# Substitutions in a minibinder against a DUF5776 domain-containing protein

The target is a DUF5776 domain-containing protein from Sporosarcina.

Target sequence: MDYKLNAASKKNKGINYNNYYIENPTRVKTLVPINIYKTTDFIPKYVKEEVPLDTYFDVNDVEFSFDGYPRLKIKKGYCSANKIFVQQVSEESREESYDGTRLRK

Starting binder sequence: SEKTRLLQAVARFMKKYREGPDGIIEKLQNEIDKLEKKGMSIEDILINGIIKYMKKKKGKPDEKLLKKLKEILEKEVQ

Structure prediction before any mutation:
Amino acid sequence: MDYKLNAASKKNKGINYNNYYIENPTRVKTLVPINIYKTTDFIPKYVKEEVPLDTYFDVNDVEFSFDGYPRLKIKKGYCSANKIFVQQVSEESREESYDGTRLRK
Amino acid sequence: SEKTRLLQAVARFMKKYREGPDGIIEKLQNEIDKLEKKGMSIEDILINGIIKYMKKKKGKPDEKLLKKLKEILEKEVQ
Repeated sequence: MDYKLNAASKKNKGINYNNYYIENPTRVKTLVPINIYKTTDFIPKYVKEEVPLDTYFDVNDVEFSFDGYPRLKIKKGYCSANKIFVQQVSEESREESYDGTRLRK
Repeated sequence: SEKTRLLQAVARFMKKYREGPDGIIEKLQNEIDKLEKKGMSIEDILINGIIKYMKKKKGKPDEKLLKKLKEILEKEVQ
């Protein structure tokens, strides 16, 4: 659906996309504690859980919020695609990806 | 970079004190990108942005939290 790009263009006025992963980074780790959300709309009622620094995720896709912010689609929902919060890591990383079970930190 | 460290410090601070949604950090990041090239310090941009958020959300700034935030940012700058 092409309207996704058009909507993102309309809503991304003032967003510096260099600050985000726009193409699927495939695997990331957290750089600070962050939330996992149920939707791309990052408001408190949609928080599923909080994860600590150095949590690893396999990333399924990059989706956009209505306001044009990139979000990472992960197994348990959505997290930030902002490079302040997450960093792409190699797929060969031996750290276990978070799947909603036990947090180490 | 200093910008990255300071934004991450604010992110940790706001989460620790349960202030603001994640979107506030993204807005502050945009403000830094815009205003730093005009010669404003990153610390001032961040502090002013948090003050503006607190006024909008709570009606007035929380001076105790702002003092803690200023101390945190000073340590990150070195």

All structures and binding outcomes here are predictions from computer models, not measurements.

## Design 1: E26->N

Q: Which is predicted to bind more strongly, the E26->N variant or the starting sequence?

A: The starting sequence, by a wide margin. In the binder's second helix, E26 lies against target Y20 and Y69 and forms a salt bridge with R71. Asparagine still touches Y69 and hydrogen-bonds to target Y20 and N82, but loses the bridge. It is shorter and uncharged, which probably suits this site poorly.

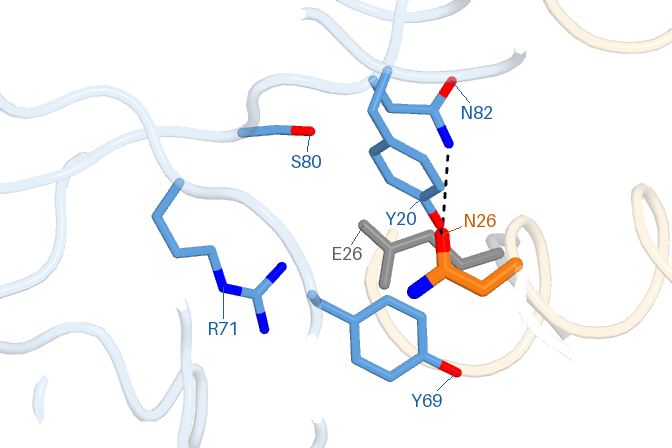
E26->N near target Y20, Y69, R71 and N82, with the old side chain gray, the new one orange and target residues blue. Each close-up shows one of several predicted models, with close polar atoms joined by dashes; some don't hold up in repeat predictions, and the text doesn't count them.

## Design 2: R18->E

Q: Does R18->E favour binding or disfavour it?

A: It is predicted to disfavour it. Binder loop residue R18 only grazes target E50, and glutamate makes no lasting contact. Reversing the charge may turn a weak attraction into repulsion. Elsewhere, binder A11 gains target F85 while binder R12 leaves target V32.

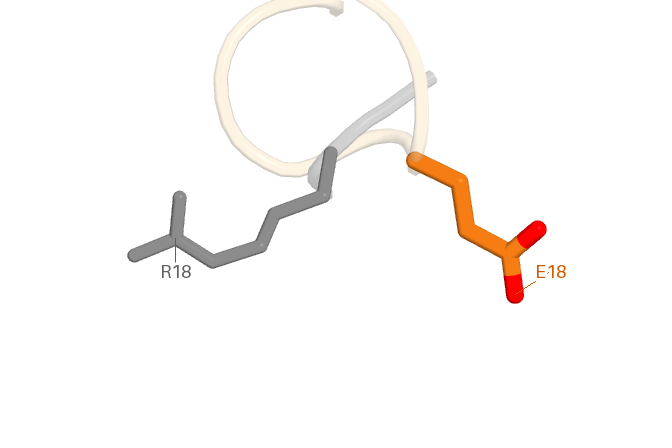
R18->E, with the old binder laid onto the new pose and no target residue close enough to draw.

## Design 3: D33->N

Q: For binding, is D33->N an upgrade or a downgrade?

A: A predicted downgrade. D33, in the binder's second helix, hydrogen-bonds to target N16 and N19, whereas asparagine merely brushes them. The two side chains are similar in size, so the charged carboxylate is probably the better partner for these amides.

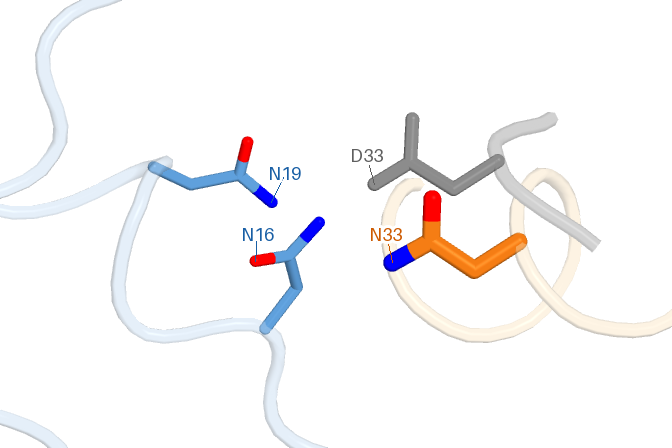
D33->N beside target N16 and N19.

## Design 4: G20->I

Q: What is the likely effect of G20->I?

A: A predicted gain in binding. Glycine in the binder's loop makes no lasting contact, while isoleucine rests on target P44, plausibly burying nonpolar surface. The pose also shifts: binder A11 and P21 meet target F85, binder Q8 rests against target I84, and binder D33 loses its hydrogen bond to target N19. This design becomes the parent sequence.

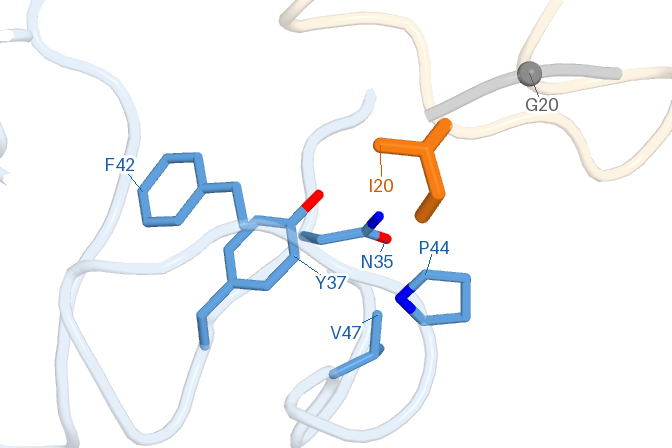
G20->I with target Y37, F42, P44 and V47.

## Design 5: E26->N

Q: With I20 in the binder, does E26->N weaken or strengthen its grip?

A: It is predicted to weaken it greatly, and no reliable pose emerges. In the parent sequence, E26 hydrogen-bonds to target Y20 and lies against Y20 and Y69, without the R71 salt bridge. That bridge therefore seems to be only part of glutamate's value, and its reach may matter too.

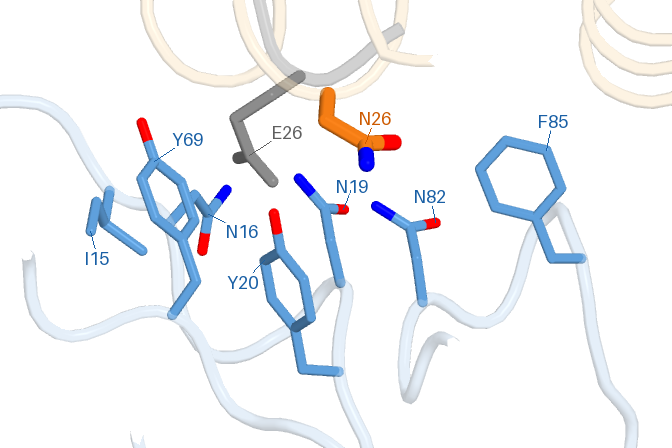
E26->N laid onto the parent's pose, near target Y20, Y69 and N82.

## Design 6: I20->L

Q: Which should bind more strongly, the I20->L variant or the parent sequence?

A: The parent sequence is predicted to. Leucine loses the loop's contact with target P44, and binder A11 and P21 leave target F85. Both side chains are nonpolar, so shape is the likely difference: isoleucine branches nearer the backbone and may hold the loop in a better position.

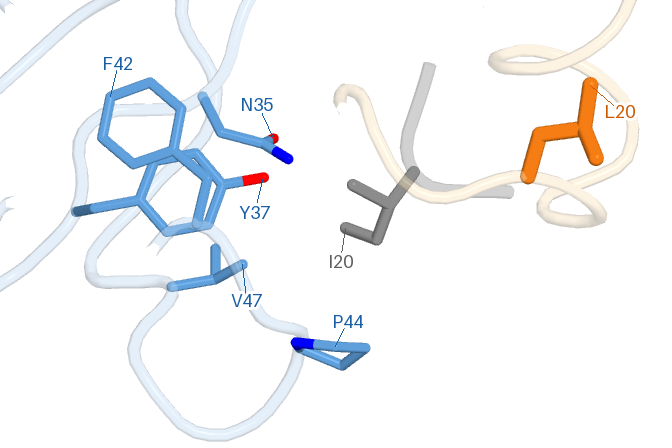
I20->L with target Y37, F42, P44 and V47.

## Design 7: L7->I

Q: Is binding favoured or disfavoured by L7->I?

A: Strongly disfavoured, in the prediction. Both residues touch target I84 from the binder's first helix, so that contact does not explain the loss. Binder I20 leaves target P44, and binder K15 loses its salt bridge with target E50. Branching near the backbone suits helices less well and may disturb the fit.

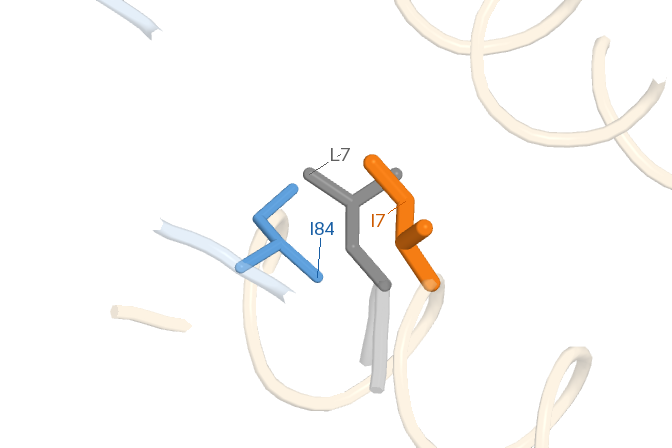
L7->I beside target I84.

## Design 8: L7->V

Q: Is the L7->V variant an upgrade or a downgrade?

A: A large predicted downgrade. Valine still touches target I84, but binder T4 no longer does, and the same contacts with target P44 and E50 are lost as in the previous design. Valine shares isoleucine's early branch, which suggests that this position needs leucine's shape.

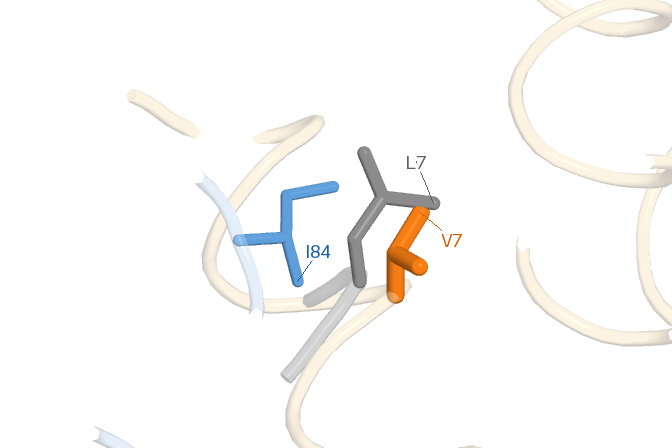
L7->V beside target I84.

## Design 9: K15->R

Q: What effect is K15->R likely to have?

A: A large predicted loss in binding. K15, in the binder's first helix, lies against target P33 and E50, hydrogen-bonds to N35 and forms a salt bridge with E50. Arginine keeps all but the bridge. Its bulkier charged tip may fit poorly, and binder T4 and P21 also lose target I84 and F85, respectively.

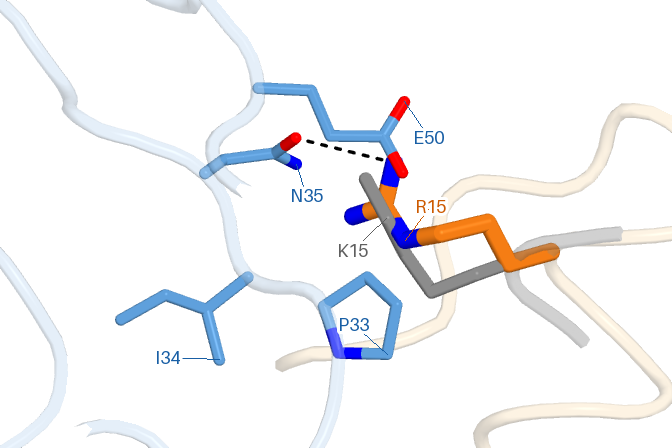
K15->R with target P33, I34, N35 and E50.

## Design 10: Q8->H

Q: Does Q8->H loosen or tighten the binder's hold?

A: It is predicted to loosen it considerably. Like glutamine at this first-helix position, histidine touches target V32 and I84 and hydrogen-bonds to the I84 backbone, so local contacts leave the result unexplained. The rigid ring may displace the binder, whose R12, I20 and P21 lose target V32, P44 and F85, respectively.

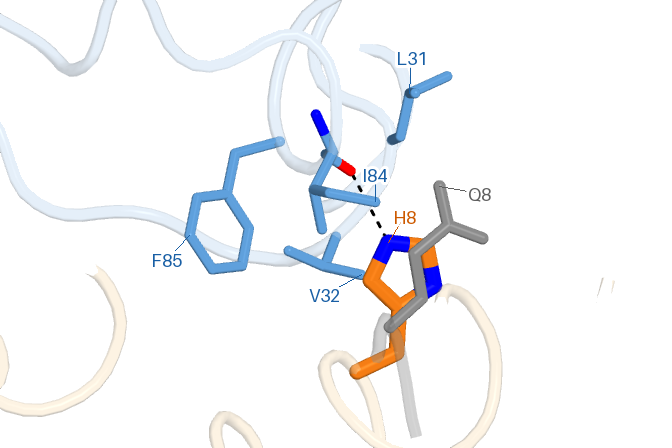
Q8->H with target L31, V32, I84 and F85.

## Design 11: Q29->N

Q: Which is the stronger predicted binder, the Q29->N variant or the parent sequence?

A: The parent sequence, by far. Q29, in the binder's second helix, rests on target N19 and hydrogen-bonds to N82. Asparagine keeps these contacts and adds a hydrogen bond to N19, but binder A11 and P21 lose target F85. The shorter side chain may reach its partners only by pulling the binder out of place.

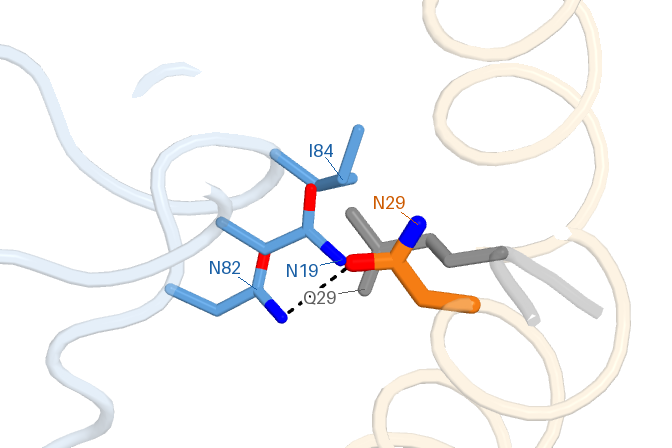
Q29->N with target N19, N82 and I84.

## Design 12: Q29->G

Q: Does Q29->G work for binding or against it?

A: Heavily against it, the model predicts. Glycine loses the hydrogen bond to target N82 and hardly reaches N19, while binder I20 leaves target P44. Glycine also tends to destabilize helices. Both substitutions here suggest that glutamine's length matters.

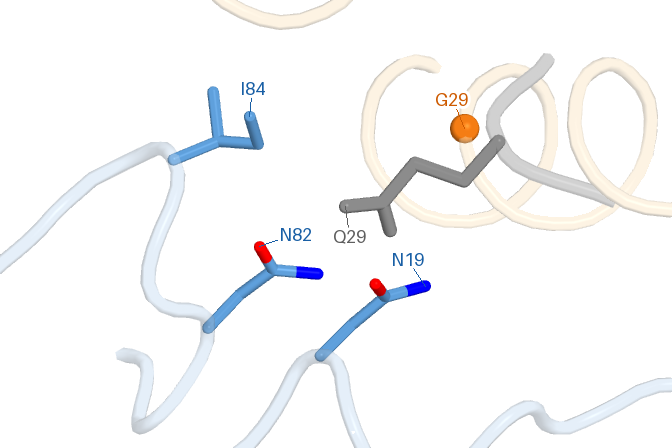
Q29->G with target N19, N82 and I84.

## Design 13: D33->N

Q: With I20 in the binder, is D33->N a step up or a step down?

A: A large predicted step down. The parent's D33 hydrogen-bonds to target N16, while asparagine only skims N16 and N19. The carboxylate again appears to be the better acceptor. Binder E26 regains its salt bridge with target R71, as in many of these weaker designs, so that bridge alone seems insufficient.

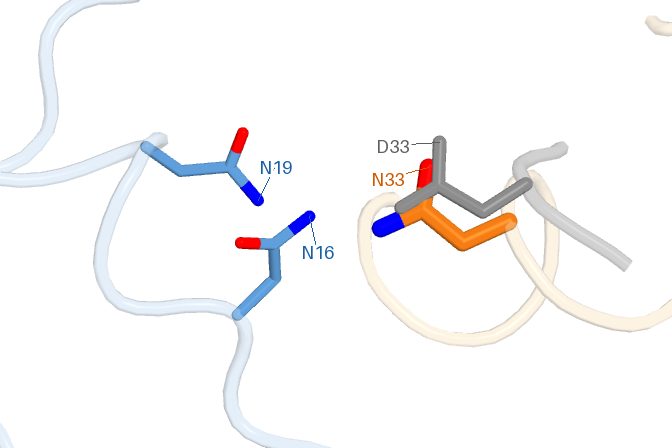
D33->N beside target N16 and N19.

## Design 14: K15->L

Q: What is the likely result of K15->L?

A: A large predicted gain in binding. Leucine gives up the hydrogen bond to target N35 and the salt bridge with E50, and settles against P33 and I34. A compact nonpolar side chain probably suits this patch better than lysine or arginine, whose charges are costly to shield from water. Binder I20 and D22 also gain target Y37, and binder E26 pairs with target R71. This design becomes the parent sequence.

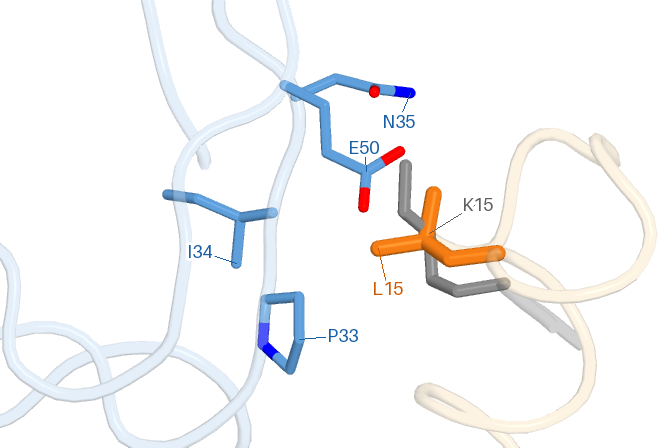
K15->L with target P33, I34, N35 and E50.

## Design 15: Q8->Y

Q: Does Q8->Y weaken or strengthen the grip on the target?

A: It is predicted to weaken it sharply. The parent's Q8 touches target V32 and hydrogen-bonds to the I84 backbone. The variant has no dependable pose, so its contacts are unknown, but tyrosine's large ring may crowd the site.

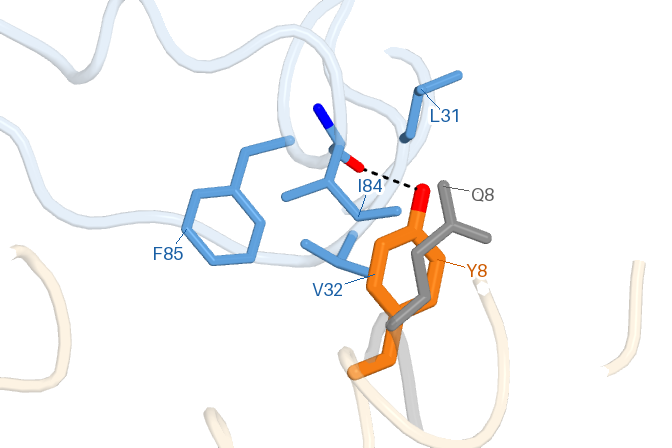
Q8->Y laid onto the parent's pose, with target L31, V32, I84 and F85.

## Design 16: Q8->L

Q: How does Q8->L compare with the parent sequence in predicted binding?

A: The parent sequence is far stronger, and the variant again cannot be placed reliably. Leucine's side chain cannot hydrogen-bond to the backbone of target I84. Histidine makes that bond and still fares badly, so the site probably needs both glutamine's polar tip and its slender, flexible shape.

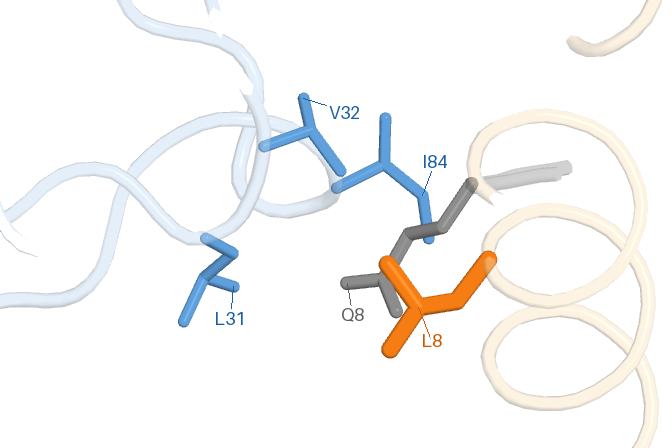
Q8->L laid onto the parent's pose, with target L31, V32 and I84.

## The final design: K15->L/G20->I

The best design carries K15->L/G20->I. Its interface is modelled with confidence, and it is predicted to bind far better than the starting binder.

Final sequence: SEKTRLLQAVARFMLKYREIPDGIIEKLQNEIDKLEKKGMSIEDILINGIIKYMKKKKGKPDEKLLKKLKEILEKEVQ

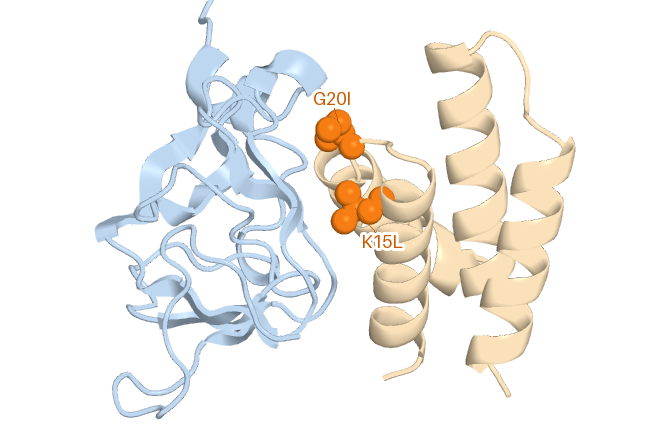
The final complex, with the target pale blue, the binder pale orange and the side chains changed from the start as orange spheres.

## What this target wants from a binder

The predictions favour nonpolar side chains of particular shapes: leucine at binder position 15 against target P33 and I34, isoleucine at 20 against Y37, I43 and P44, and leucine at 7 against I84. Binder T4, A11, P21 and I25 also cover the target's I84 and F85 patch, though these positions are untested.

At the polar sites, they favour glutamine at binder position 8 for the target's I84 backbone, glutamate at 26 for Y20, Y69 and R71, and glutamine at 29 for N19 and N82. Aspartate at 33 and arginine at 18 are preferred to the replacements tried, although neither makes a steady contact in the final model.

The predictions argue against shortening binder residues 26 or 29, isoleucine or valine at 7, a ring or leucine at 8, a long positive side chain at 15, and glycine or leucine at 20. Even a chemically mild substitution can keep its local contacts and lose others across the interface.